User: The target is a putative tRNA (cytidine(34)-2'-O)-methyltransferase from Bacillota.

Target sequence: MLNIVLVNPEIPQNTGNIARTCAATGAKLHLIKPLGFELSDKYLKRAGLDYWHLMTYEVHENWEDFLSKNPGACLHYATTKAPHAYCEVAYGPDDYIVFGRETKGLDEDLLARNYDRCIRIPMRHDARSLNLSNSVAIVLYEALRQQDFPGLEAQGRLHHTRPEGPEWKDYV

Starting binder: MSALELARNLARAFIRRWRRRNGGKVSEEKARRVIAEAEKVAKESGGRPPGIPVREMERRFEKILRAQ

Backbone model:
Amino acid sequence: MLNIVLVNPEIPQNTGNIARTCAATGAKLHLIKPLGFELSDKYLKRAGLDYWHLMTYEVHENWEDFLSKNPGACLHYATTKAPHAYCEVAYGPDDYIVFGRETKGLDEDLLARNYDRCIRIPMRHDARSLNLSNSVAIVLYEALRQQDFPGLEAQGRLHHTRPEGPEWKDYV
Amino acid sequence: MSALELARNLARAFIRRWRRRNGGKVSEEKARRVIAEAEKVAKESGGRPPGIPVREMERRFEKILRAQ
């Protein structure tokens, strides 16, 4: 099971979108306090989190609490400051991908201590950072691709029509 | 998991994807060569960050699988 770690997430809509992505893929969501929002049922419903009861997630008091509960975790740190493109590093089936807060990302002291484990999404030189939920989906789906999308349905069907073209002549 | 174990895992995943895209046929010899190449790449990386260079490794797999 892949793991998504949000350190001090600030915007509930982003966490909600990430939670939906984790639920759809079987990834576990980890939230590192402090959070910029509340985890009450009322608040989560308003953020569009009617999936919340279906998710595998854990809340941690701080970074040290997370580390103590996950000894031997293989961690990848997502940052625009990273020396490695996200698609050039290998992801194990139970690895952890760590993302920072929307306004400031991850603490630079943490990144400096782990610089060879930092990964970035390639962007134009003058581009601003991507939305946190988009960044999670991009990196998570590369990690999933490397594992050949375990337990995920990779094919769909038309429900009411038949596709055009000779390659689909036997479509039922 | 060790770097060797991860490299084998990634090689097997690549072979599964290749079979689906290319009509299902991968000879046992080519599968063994892909696994052996993965192990070689893992040993070259020394099992340390940044770890296995996955895009270069996958390019090598593709060359093995396309070869006649």
């Amino acid at each position: 099971m892949l793991n998504i770690v949000l350190v001090n997430p600030e915007i509930p809509q982003n966490t909600g979108n990430i939670a939906r992505t984790c639920a759809a893929t079987g990834a576990k969501l980890h939230l590192i306090k402090p959070l910029g929002f509340e985890l009450s049922d009322k608040y989560l419903k308003r953020a569009g989190l009617d999936y919340w009861h279906l998710m595998t997630y854990e809340v941690h008091e701080n970074w040290e609490d997370f580390l103590s509960k996950n000894p031997g975790a293989c961690l990848h740190y997502a940052t625009t400051k990273a020396p490695h493109a996200y698609c050039e590093v290998a992801y194990g089936p139970d690895d952890y991908i760590v993302f920072g807060r929307e306004t400031k990302g991850l603490d630079e002291d943490l990144l400096a201590r782990n610089y060879d484990r930092c990964i970035r999404i390639p962007m134009r030189h003058d581009a601003r950072s991507l939305n946190l939920s988009n960044s999670v989906a991009i990196v998570l789906y590369e990690a999933l691709r490397q594992q050949d999308f375990p337990g995920l349905e990779a094919q769909g069907r038309l429900h009411h029509t038949r596709p055009e073209g000779p390659e689909w002549k036997d479509y039922v | 998991m060790s770097a060797l174990e991860l490299a084998r895992n990634l090689a097997r995943a690549f072979i599964r994807r290749w079979r689906r895209r290319n009509g299902g046929k991968v000879s046992e010899e080519k599968a063994r060569r892909v696994i052996a190449e993965a192990e070689k790449v893992a040993k070259e990386s020394g099992g340390r960050p940044p770890g296995i260079p996955v895009r270069e490794m996958e390019r090598r797999f593709e060359k093995i699988l396309r070869a006649q």

Advisor: Every structure and effect on binding here is computed, not measured.

User: The binder's loop residue Lys25 has no lasting target contact. Is Lys25→Arg an upgrade or a downgrade?

Advisor: Neither; a predicted sideways move. Arginine makes no steady contact either, and the starting design remains the incumbent.

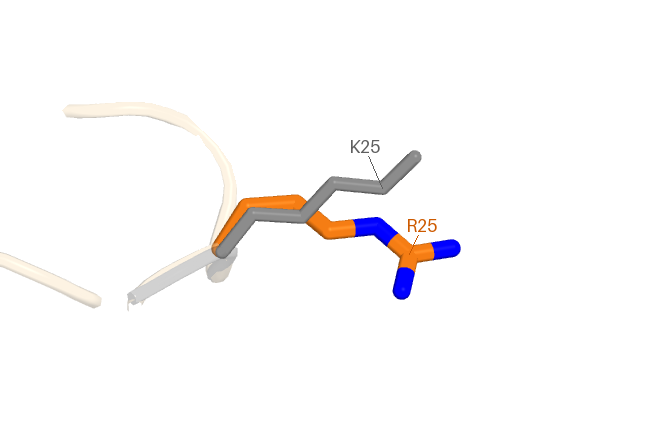
Lys25→Arg, with the old side chain gray and the new one orange; target residues, blue in close-ups, are too distant to appear. These views use one predicted model apiece and draw its polar contacts as dashes; the text follows the consensus of the predictions, so the two can differ.

User: Ala13, in the binder's first helix, rests against target Gln147. Does Ala13→Gln outperform the incumbent?

Advisor: No, it is predicted to underperform badly. The mutant has no reliable docked position, perhaps because glutamine cannot fit where a methyl group sat.

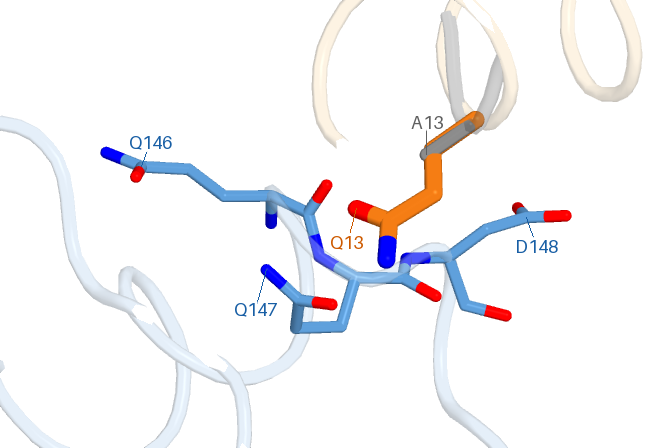
Ala13→Gln laid onto the earlier pose, beside target Gln146, Gln147 and Asp148.

User: On the same helix, Asn9 hydrogen-bonds to target Gln147. Does Asn9→Trp impair binding?

Advisor: No, predicted binding is left intact. Tryptophan lies against that glutamine, so packing may offset the lost bond. The incumbent stays.

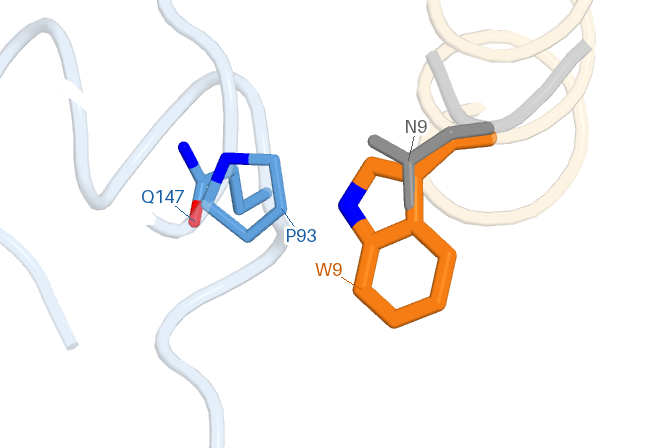
Asn9→Trp with target Pro93 and Gln147.

User: Leu6, also on that helix, grazes target Ala90, Tyr91 and Gly92. Does Leu6→Ile strengthen binding?

Advisor: No, modelled binding gets far weaker. Isoleucine meets target Gly92, but binder Asn9, Pro49 and Val54 lose contact with target Gln147, Asp116 and Gln146, respectively. Branching nearer the backbone may unseat the helix.

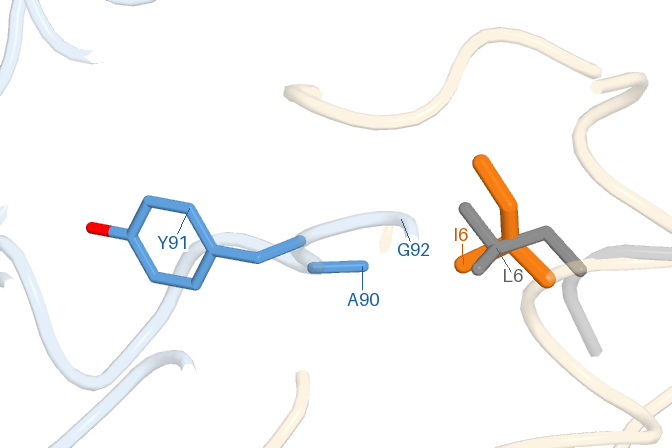
Leu6→Ile with target Ala90, Tyr91 and Gly92.

User: The binder's first helix sets Leu10 against target Gln146. Would Leu10→His strengthen the grip?

Advisor: No, it greatly weakens the predicted grip. No dependable arrangement emerges; a rigid, polar ring probably suits this spot less than an aliphatic chain.

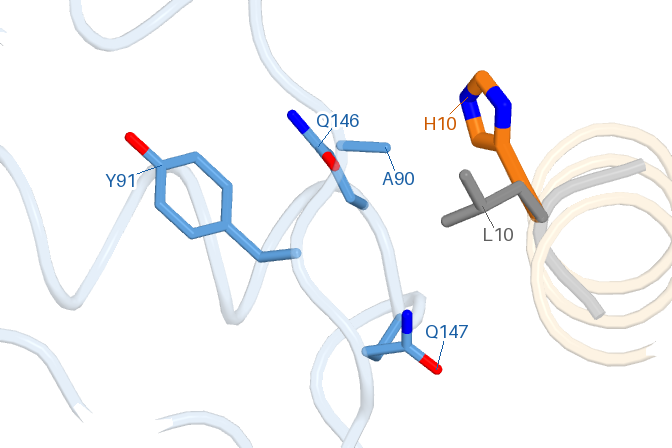
Leu10→His with target Ala90, Tyr91, Gln146 and Gln147.

User: Farther along that helix, Arg20 forms a salt bridge with target Asp148. Is Arg20→Asp an upgrade or a downgrade?

Advisor: A large predicted downgrade, with the binder's placement left uncertain. Reversing the charge likely turns attraction into repulsion.

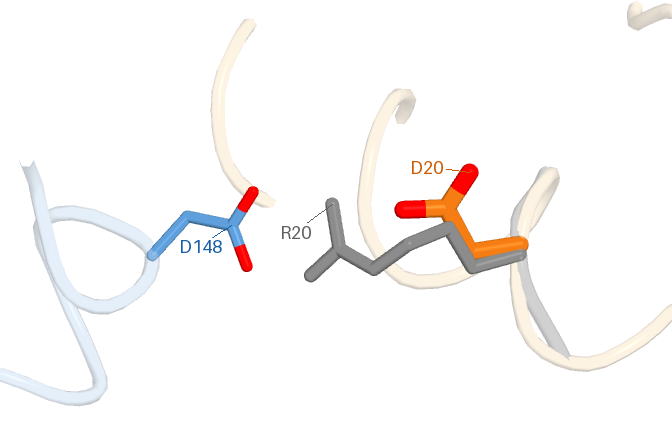
Arg20→Asp laid onto the earlier pose, beside target Asp148.

User: Back at binder Ala13, against target Gln147, does Ala13→Arg outperform the incumbent?

Advisor: No, it falls far short in the prediction and finds no convincing fit. Its bulk seems to outweigh any attraction to nearby target Asp148.

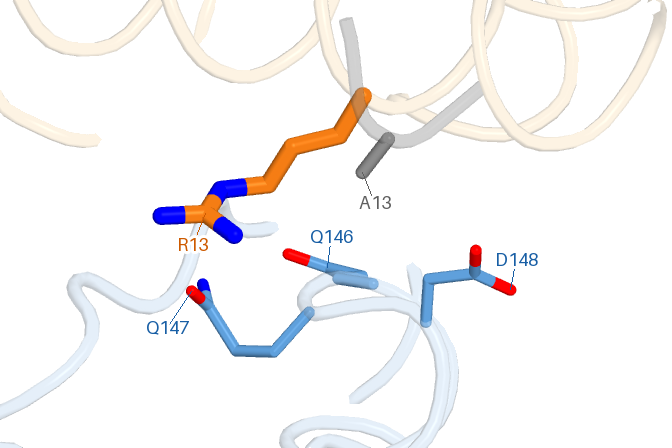
Ala13→Arg with target Gln146, Gln147 and Asp148.

User: Pro50, in a binder loop, touches target His84. Does Pro50→Gln impair binding?

Advisor: No, it improves predicted binding, and this mutant becomes the incumbent. Gln50 hydrogen-bonds to target Asp116. Binder Leu6 and Asn9 gain packing with target Ala90 and Pro93, and binder Arg16 bonds to the backbone of target Gln147. In exchange, binder Pro49 leaves target Asp116 and Arg117, and binder Val54 loses its backbone bond to target Glu88. A more flexible loop may let the first helix settle better.

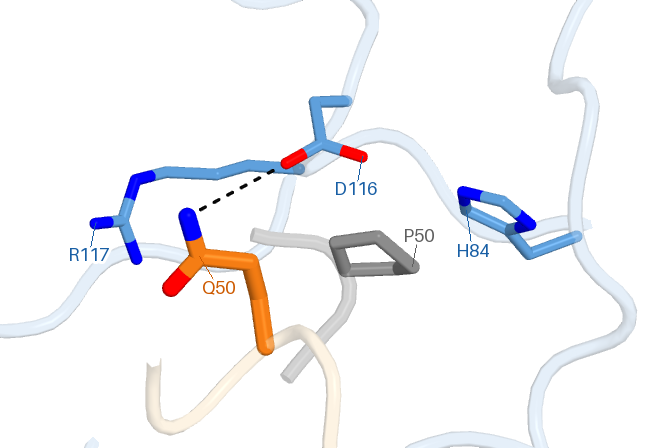
Pro50→Gln with target His84, Asp116 and Arg117.

User: Binder Leu10 still contacts target Gln146. Does Leu10→Phe strengthen binding?

Advisor: No, computed binding gets much weaker. The ring keeps that contact, but binder Asn9, Arg16 and Val54 lose their links to target Pro93, Gln147 and Gln146, respectively. Since histidine also fares badly, shape probably matters as well as hydrophobicity.

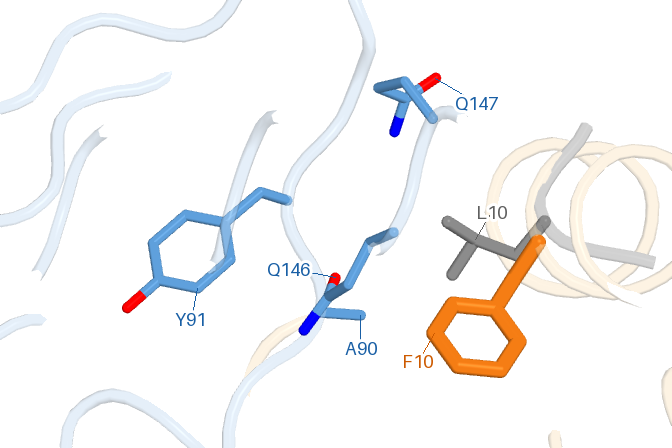
Leu10→Phe with target Ala90, Tyr91, Gln146 and Gln147.

User: With Gln50 in place, binder Ala13 still touches target Gln147. Would Ala13→Gln strengthen the grip now?

Advisor: No, the predicted grip again weakens sharply. Glutamine hydrogen-bonds to the backbone and side chain of target Arg145, but the binder shifts: its Leu6 moves from target Ala90 to Gln146, and its Asn9 leaves target Pro93 and Gln147. The new bonds apparently cannot repay the displacement.

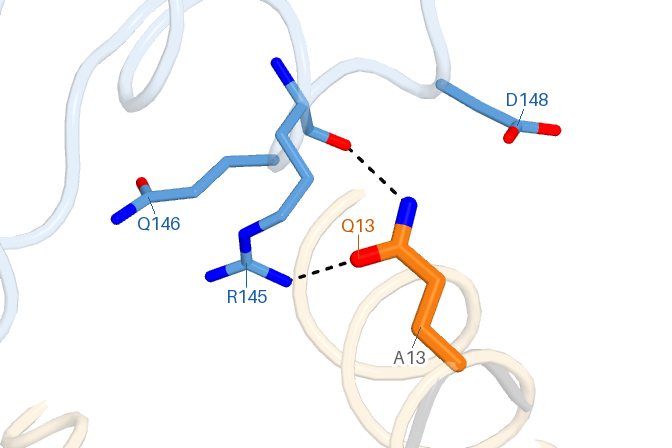
Ala13→Gln, with the old binder laid onto the new pose, beside target Arg145, Gln146 and Asp148.

User: The incumbent's Asn9 touches target Pro93 and hydrogen-bonds to target Gln147. Is Asn9→Tyr an upgrade or a downgrade?

Advisor: A predicted upgrade, carried forward with Gln50. Tyrosine packs against both residues, though the hydrogen bonds from binder positions 9 and 16 to target Gln147 disappear. Its ring may cover this patch well. Tryptophan's neutral result, before the loop edit, suggests that ring shape or context matters too.

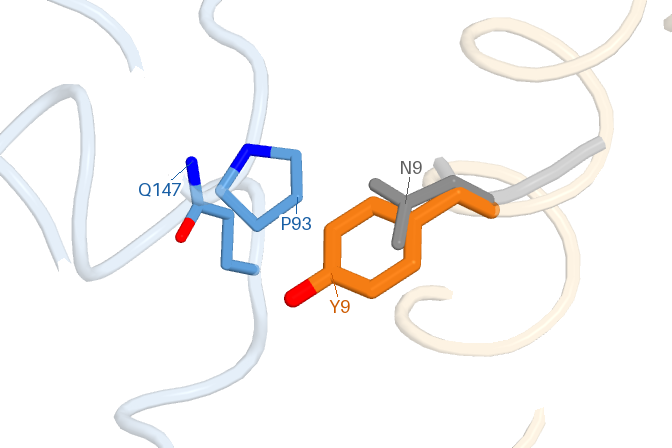
Asn9→Tyr with target Pro93 and Gln147.

User: Lys43, in the binder's second helix, has no steady target contact. Does Lys43→Arg outperform the incumbent?

Advisor: No, they are predicted to perform alike, so lysine stays. Arginine keeps the charge and likewise finds no lasting partner.

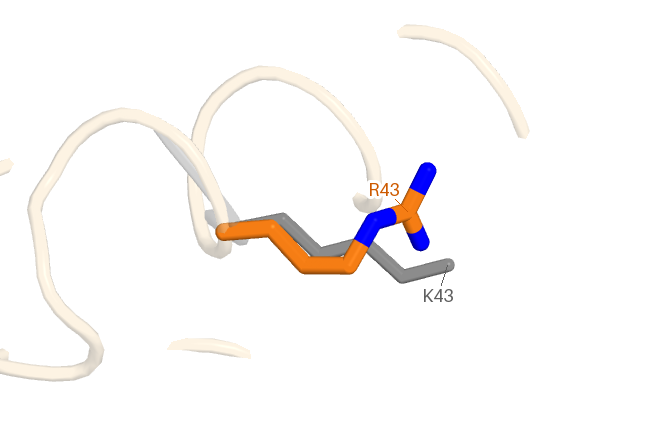
Lys43→Arg, with no target residue near enough to draw.

User: Binder Lys25 remains off the interface. Does Lys25→Glu impair binding?

Advisor: No, modelled binding is about unchanged, and the incumbent stands. Glutamate also sits apart from the target, probably too far for its charge to matter.

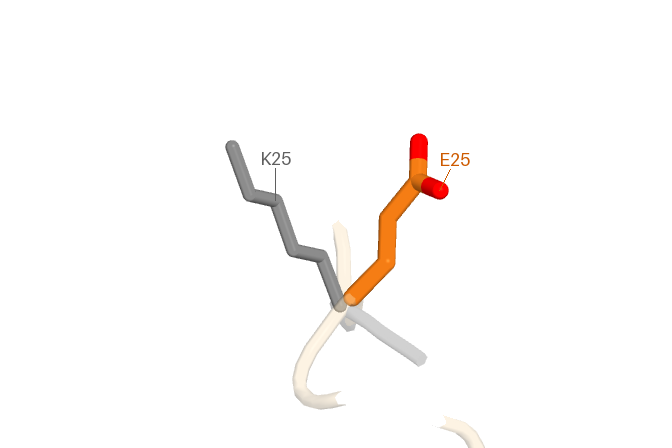
Lys25→Glu, with no target residue in range.

User: Binder Leu6 now rests on target Ala90. Does Leu6→Trp strengthen binding?

Advisor: No, expected binding gets far weaker, with no well-defined complex. The indole is probably too large, while the isoleucine result suggests that even matching leucine's size is not enough.

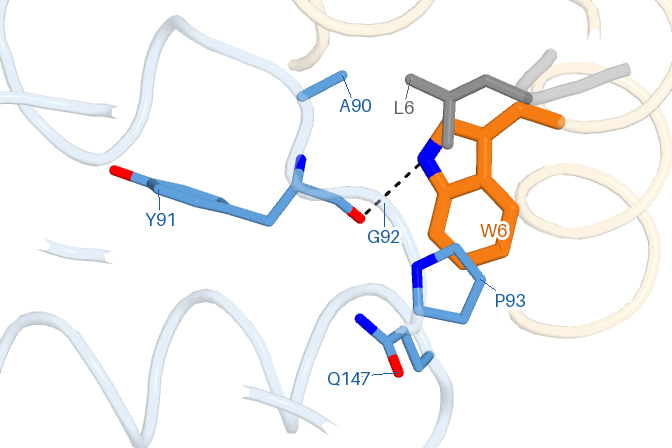
Leu6→Trp with target Ala90, Tyr91, Gly92, Pro93 and Gln147.

User: Arg55, in the binder's third helix, lies against target Cys87 and Glu88, forming a salt bridge with the latter. Would Arg55→Leu strengthen the grip?

Advisor: No, predicted binding stays roughly where it was. Leucine keeps both packing contacts without the bridge, suggesting that the charge is dispensable. Arginine is retained.

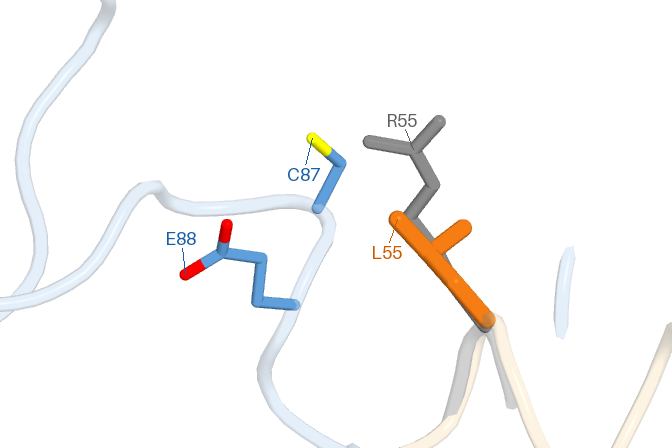
Arg55→Leu with target Cys87 and Glu88.

User: Binder Tyr9 covers target Pro93 and Gln147. Is Tyr9→Arg an upgrade or a downgrade?

Advisor: A predicted downgrade. Arginine touches the proline and hydrogen-bonds to the glutamine, and binder Arg17 gains a bond to the backbone of target Gln146. However, binder Leu10 and Val54 lose packing with target Ala90 and Glu88. That packing may be worth more than the added bonds.

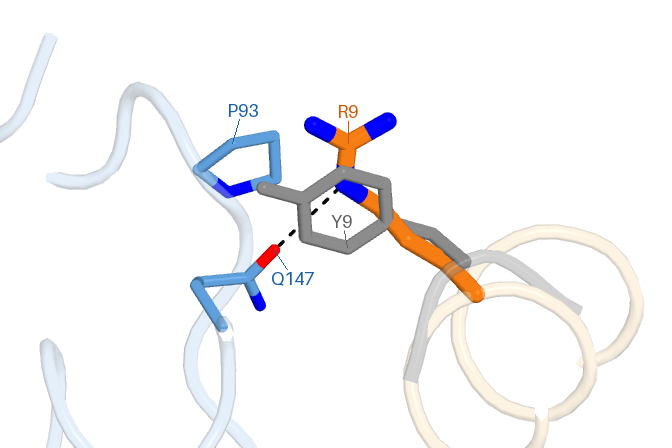
Tyr9→Arg with target Pro93 and Gln147.

User: Pro53, in a binder loop, only brushes target Glu88. Does Pro53→Asn outperform the incumbent?

Advisor: Yes, it is predicted to outperform, and becomes the incumbent. Asparagine's contact with that glutamate is just as faint, so its contacts do not explain the gain.

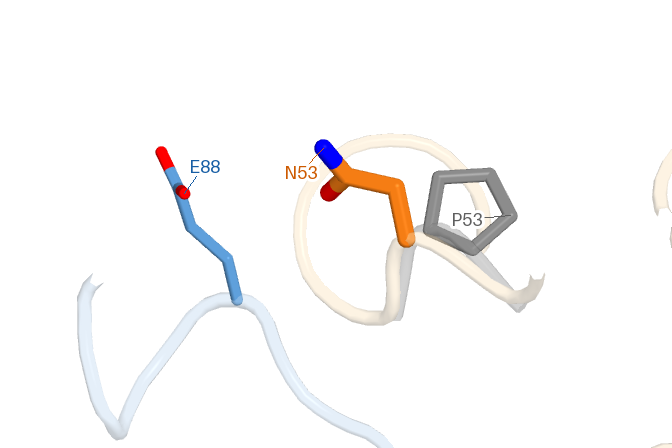
Pro53→Asn with target Glu88.

User: Which design is best overall, and what does this target want?

Advisor: The best is Asn9→Tyr/Pro50→Gln/Pro53→Asn, predicted to bind far better than the start, with a confidently modelled interface.

Final binder: MSALELARYLARAFIRRWRRRNGGKVSEEKARRVIAEAEKVAKESGGRPQGINVREMERRFEKILRAQ

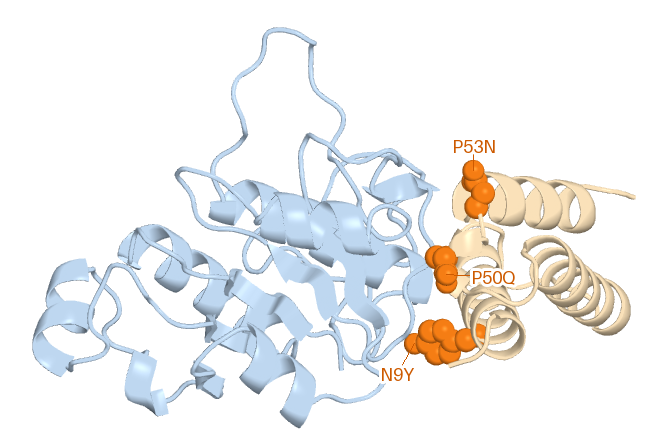
The final complex, with the target pale blue, the binder pale orange and the side chains of Asn9→Tyr/Pro50→Gln/Pro53→Asn as orange spheres.

The predictions favor a first helix fitted closely against target Ala90, Pro93 and Arg145 through Asp148. On the binder, that means leucines at 6 and 10, tyrosine at 9, a small alanine at 13, and arginines at 16 and 20 to pair with target Asp148, though only Arg20 is tested.

Binder Ile52 and Val54 add hydrophobic packing around target Glu88 to Ala90, and binder Glu58 pairs with target Arg145; these roles rest on the modelled structure alone. Binder position 55 accepts arginine or leucine. Glutamine at 50 and asparagine at 53 are favored over proline, although neither holds a firm target contact in the final complex.

The predictions argue against bulk at binder position 13, rings at 10, isoleucine or tryptophan at 6, arginine at 9 and negative charge at 20. The edits at 25 and 43, away from the target, make little predicted difference.